# Exploring the interface between a minibinder and cerato-platanin

The target is cerato-platanin from Fomitopsidaceae: MRFLALPALIGTLASSFVLAQASSDPTYVVYGNDQQFEDASASVDTLTCGPVLSAEGYATIGSISGNLAGFANVTSAESPLCGQCVVLGWQGRDVTVRIVDTSSEGGFVVTGETYEELVGSPIVPGIYQAQIVEGPYSC

The starting minibinder is: QDPYEISVRNNPGVSREFFEKFAEGFTRYMKYKRGEGPAMTDEEIEEVHDDKMEVLRIWLAAQAQ

Nothing here has been tested in an assay; all structures and effects on binding are a model's predictions.

## Facing the target's V124–Q129 loop

The first candidate makes two mutations in the starting design, N10→Q in helix 1 and W59→Y in helix 3, and is a poorer predicted binder. Originally, binder N10 rests against target Y128, while W59 touches target Y28, I127 and Q129 and hydrogen-bonds to the I127 backbone. The candidate cannot be placed reliably on the target, so neither the longer amide nor the smaller ring can be singled out. The starting design remains the template, the best design so far and the one that receives the next mutations.

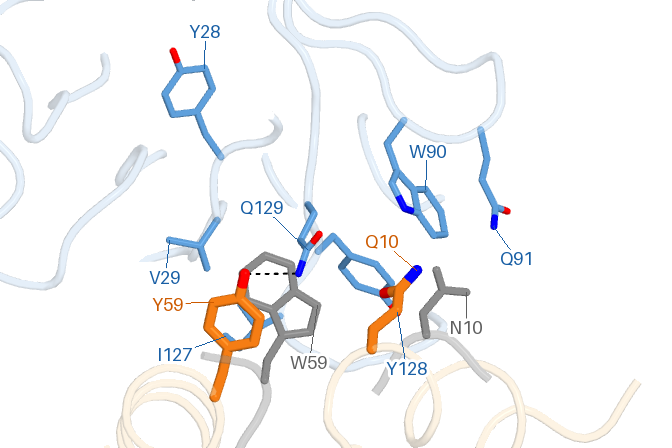
Binder W59→Y and N10→Q near target Y28, I127 and Y128, with old side chains in gray, new ones in orange and target residues in blue. These views use one predicted model apiece and draw its polar contacts as dashes; only those that persist from model to model count as bonds in the text.

Next comes A23→M in helix 2, which also gives a poorer predicted binder. The alanine's methyl group sits against target V124, and no dependable bound structure emerges with methionine. A plausible inference is that the helix lies too close to this loop to admit a long side chain.

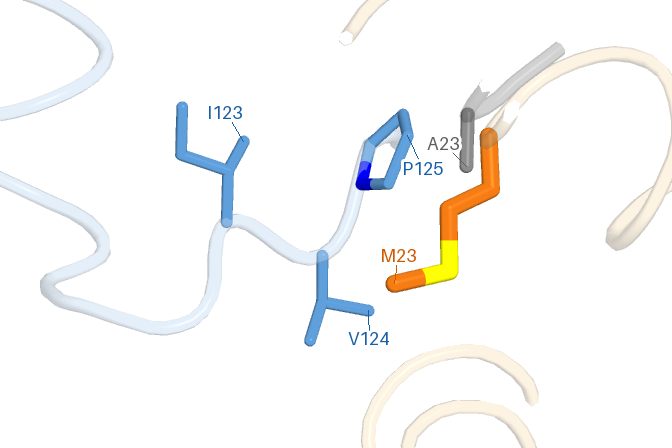
Binder A23→M beside target I123, V124 and P125.

Pairing N10→Y with K52→L in helix 3 makes a much poorer predicted binder. In the template, K52 lies along target V30 and Y31, hydrogen-bonds to the Y31 backbone and forms a salt bridge with target E105. Leucine's side chain can supply neither polar interaction. However, the candidate's placement is uncertain, and a bulky tyrosine beside target Y128 could also contribute.

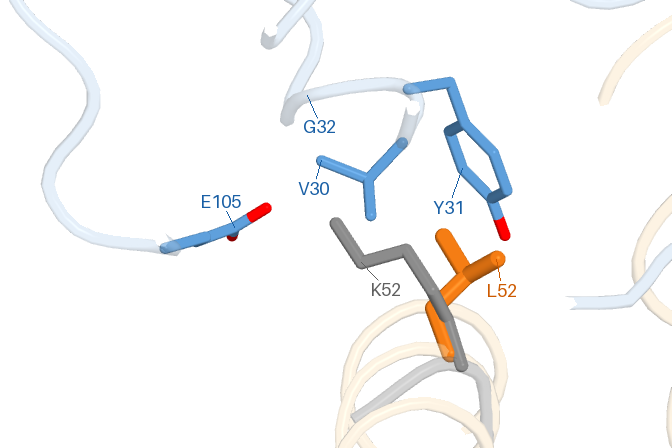
Binder K52→L, overlaid on the template's pose, near target V30, Y31 and E105.

With T41→S in a connecting loop and W59→Y, the candidate is a much better predicted binder. Binder position 41 has no lasting target contact before or after. Y59 stays against target Y28 and I127 but gives up tryptophan's backbone hydrogen bond and its contact with target Q129. Meanwhile, helix 1 gains contacts: Y4 meets target P125, I6 meets target V124, and S7 hydrogen-bonds to the P125 backbone.

The smaller ring may let the binder settle differently. Yet W59→Y fares poorly alongside N10→Q, so the accompanying mutation matters and tyrosine cannot take sole credit. Both S41 and Y59 enter the template.

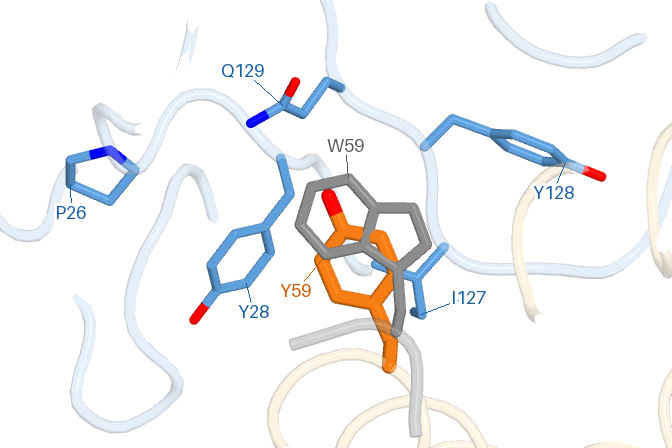
Binder W59→Y beside target Y28, I127 and Q129.

## Around target Y31 and N33

H49→S, in helix 3, yields a much poorer predicted binder than the new template. Histidine leans against target N33, which serine only grazes. Binder K52 also loses its hydrogen bond to N33 and its contact with target V30, and binder M30 parts from target E116. The histidine's bulk may help seat the surrounding interface.

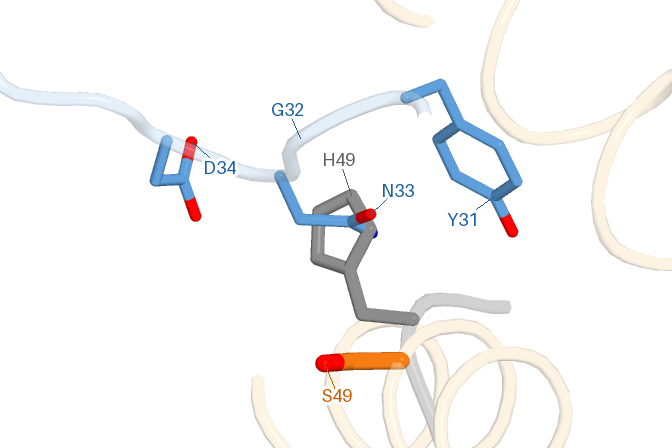
Binder H49→S near target G32, N33 and D34.

The candidate carrying F26→Q in helix 2 is likewise a far poorer predicted binder. The phenyl ring nestles among target Y31, G112, Y115, E116 and I123, and with glutamine the model finds no convincing complex. A flexible polar amide probably substitutes badly for a ring among these aromatic and aliphatic surfaces, since burying it costs hydrogen bonds to water.

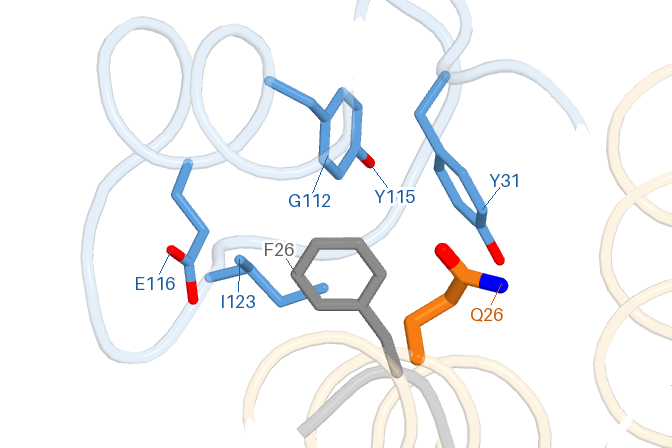
Binder F26→Q, overlaid on the template's pose, among target Y31, Y115 and I123.

## Helix 1 and the loop backbone

Together, S7→L in helix 1 and N11→W in the following loop produce a much poorer predicted binder. Binder S7 hydrogen-bonds to target Y128 and the P125 backbone, while N11 touches target G126 and I127 and hydrogen-bonds to the latter's backbone. Larger, more hydrophobic residues could break these bonds or crowd the loop, but there is no trustworthy pose to examine, and their effects cannot be separated.

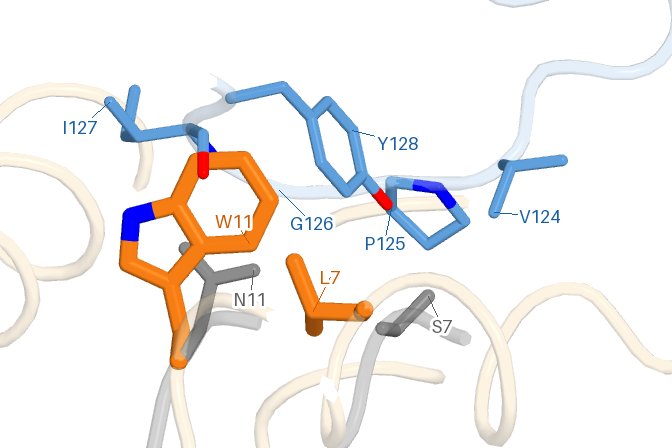
Binder S7→L and N11→W, overlaid on the template's pose, along target P125 to Y128.

Combining S7→F with A64→Q, near the end of helix 3, gives a better predicted binder. F7 trades serine's hydrogen bonds for contact with target P125 and G126; proline and glycine can offer a good surface for a flat ring. Binder F19 gains contact with target V124, F26 with target P125, and Y29 with target N33. In exchange, binder Y4, I6 and N10 leave target P125, W90 and Y128, respectively.

Position 64 makes no persistent contact in either form, so F7 is the likelier contributor, though it is not tested alone. The template takes both mutations.

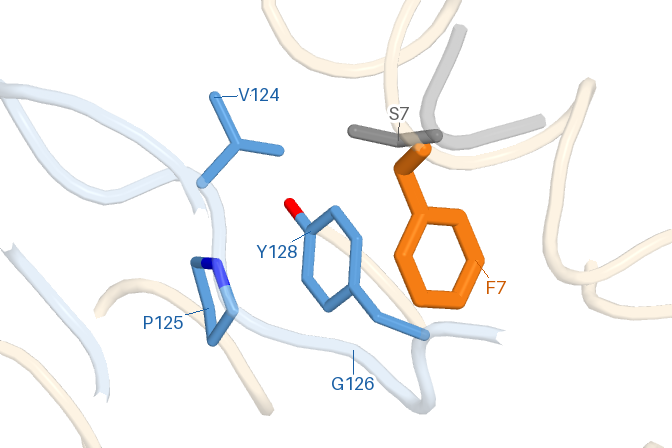
Binder S7→F beside target P125, G126 and Y128.

## Helices 2 and 3 against the target's tyrosines

A candidate with F26→L and Y59→V is a much poorer predicted binder. In the current template, F26 touches target Y31, Y115, I123 and P125, and Y59 spans target Y28 and I127. Both replacements are hydrophobic, yet the model cannot settle on a bound arrangement. This suggests that ring size or shape matters at one or both positions.

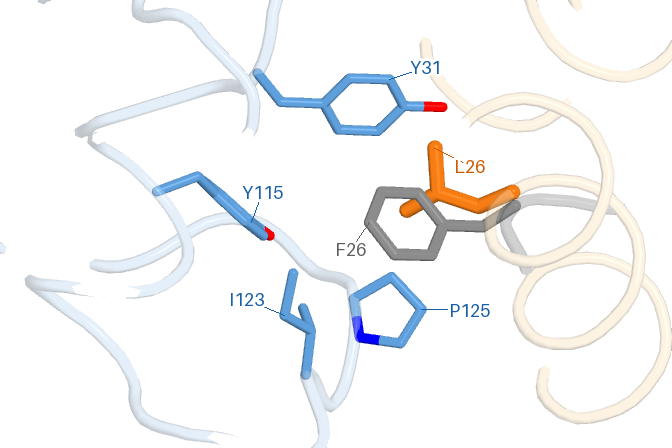
Binder F26→L, overlaid on the template's pose, among target Y31, Y115, I123 and P125.

When F26→L is instead paired with F22→Y, a turn away on helix 2, the result is again a far poorer predicted binder. Y22 keeps phenylalanine's contact with target P125. L26 reaches target Y31 and P125 but no longer Y115 or I123. Although binder N10 regains target Y128, other contacts go, including binder Y29's hydrogen bond to target D34. Leucine appears to underfill its site, though Y22 may share responsibility.

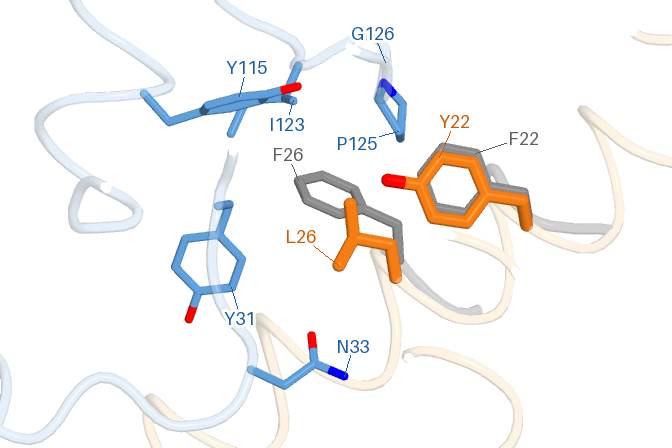
Binder F22→Y and F26→L near target Y31, Y115, I123 and P125.

F26→W with K52→F also makes a much poorer predicted binder. Despite its size, W26 retains only target Y115 and P125, losing Y31 and I123. F52 touches target Y31 and I127 but lacks lysine's backbone hydrogen bond and its salt bridge to target E105, and binder M53 loses E105 too. Either an ill-fitting ring or the missing charge could explain the decline.

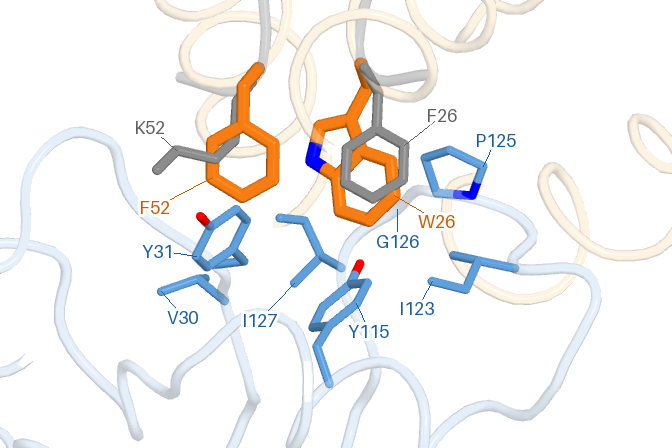
Binder F26→W and K52→F near target Y31, Y115, P125 and I127.

Introducing M30→Y in helix 2 along with Y59→K leaves a much poorer predicted binder. Y30 keeps methionine's contact with target G112, adds target I123 and hydrogen-bonds to target E116. K59, however, holds target I127 while losing Y28. Binder Y29 also loses its hydrogen bond to target D34, and K52 no longer lies against target Y31. The losses seem to outweigh the local gains, although neither mutation is isolated.

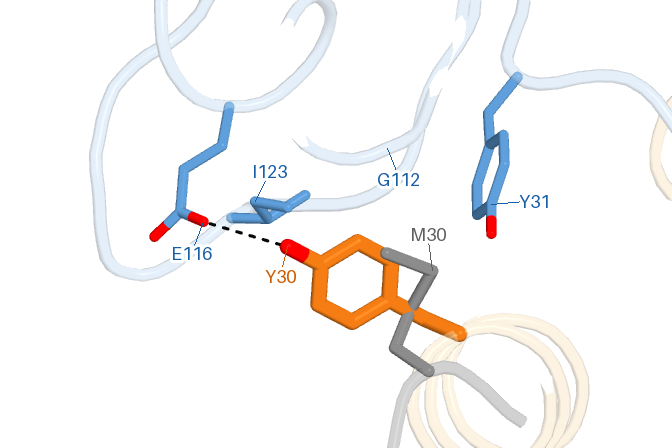
Binder M30→Y beside target G112, E116 and I123.

On its own, K52→A gives a far poorer predicted binder. Alanine lacks both the long chain that lies against target Y31 and the charged tip that can engage the Y31 backbone and target E105. No reliable complex is obtained. This single mutation shows that the lysine matters to the prediction, and the earlier leucine and phenylalanine candidates fit the idea that hydrophobic bulk cannot replace it.

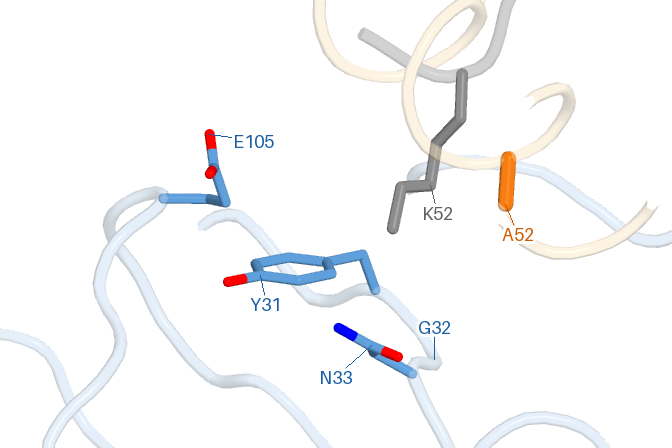
Binder K52→A near target Y31, N33 and E105.

## The binder's outer surface and the patches at target Y28 and P125

The mutation R9→E, in helix 1, produces a better predicted binder. Neither side chain has a sustained contact with the target. Elsewhere, binder N10 recovers target Y128, while F19 loses target P125 and V55 loses target I127. These shifts do not clearly explain the gain; the charge reversal might act through interactions within the binder. E9 is carried into the template.

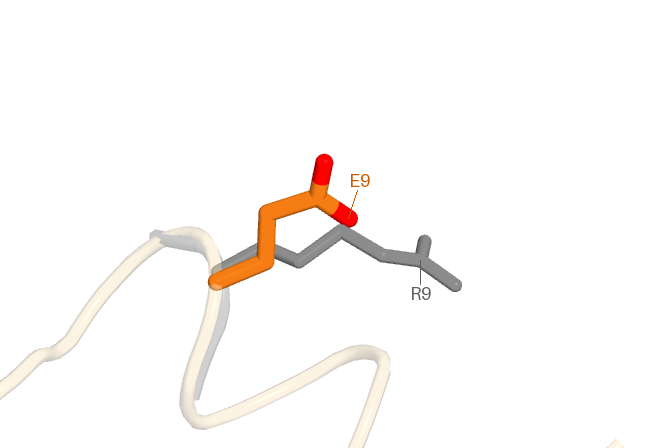
Binder R9→E, with the old binder overlaid on the new pose and no target residue close enough to draw.

With L56→E in helix 3, the candidate is a much poorer predicted binder. Leucine fits among target Y28, E105 and I127, whereas the glutamate version has no well-defined placement. Putting a negative charge between hydrophobic side chains, next to another glutamate, is probably unfavorable.

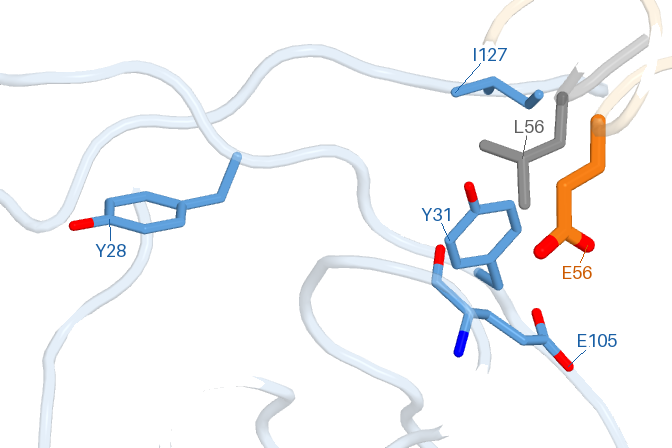
Binder L56→E among target Y28, E105 and I127.

K21→R and F22→Y, both in helix 2, give a comparable predicted binder, and the template stays unchanged. Position 21 has no regular target contact with either residue. Y22 keeps target P125 but loses Y31, while binder Y29 picks up Y31. Binder N11 and F19 gain target G126 and P125, respectively, and P3 loses target V124. These exchanges may balance out. The apparent tolerance of Y22 also points toward F26→L as the main problem in their earlier pairing.

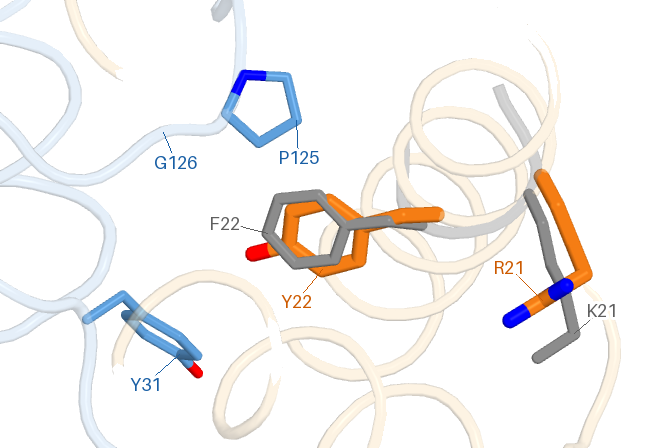
Binder K21→R and F22→Y, shown with target Y31, P125 and G126.

The candidate bearing L56→M is a far poorer predicted binder. Methionine keeps leucine's contact with target I127 but loses Y28 and E105, and binder M53 also separates from target E105. Since both glutamate and hydrophobic methionine fare badly, the site seems to favor leucine's branched shape as well as its nonpolar character.

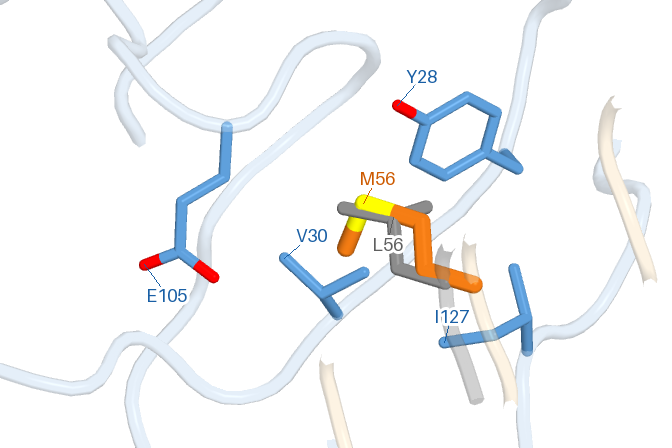
Binder L56→M among target Y28, V30, E105 and I127.

## The interface as a whole

The best design overall is: QDPYEIFVENNPGVSREFFEKFAEGFTRYMKYKRGEGPAMSDEEIEEVHDDKMEVLRIYLAAQQQ

It carries S7→F, R9→E, T41→S, W59→Y and A64→Q, and is a much better predicted binder than the starting design, with a confidently modelled interface.

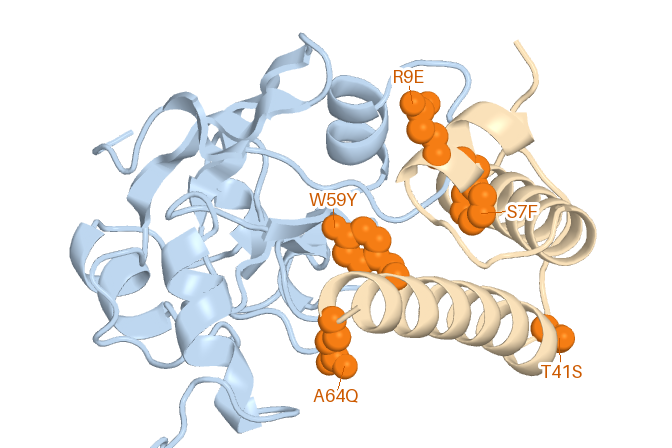
The final complex, with the target in pale blue, the binder in pale orange and side chains that differ from the start as orange spheres.

The predictions favor closely fitted hydrophobic side chains at the center of the interface. These are phenylalanine at binder position 26, among target Y31, Y115, I123 and P125, and leucine at 56 with an aromatic residue at 59, against target Y28 and I127. Along the target's V124–Y128 stretch, the best design uses rings at 7, 19 and 22, a small alanine at 23, and asparagines at 10 and 11, the latter bonding to the backbone.

Among polar contacts, the predictions favor lysine at 52, linking the target's Y31 backbone, N33 and E105, and histidine at 49 against target N33. Binder Y29 hydrogen-bonds to target D34 and binder K33 pairs with target E38, although neither position is varied.

They disfavor shortening binder residues 49 or 52, lengthening 23, and placing a negative charge or an unbranched chain at 56. Every candidate that replaces F26 or K52 is a much poorer predicted binder, even with a hydrophobic substitute. Positions outside the contact surface, such as 9, are worth exploring while those central side chains stay in place.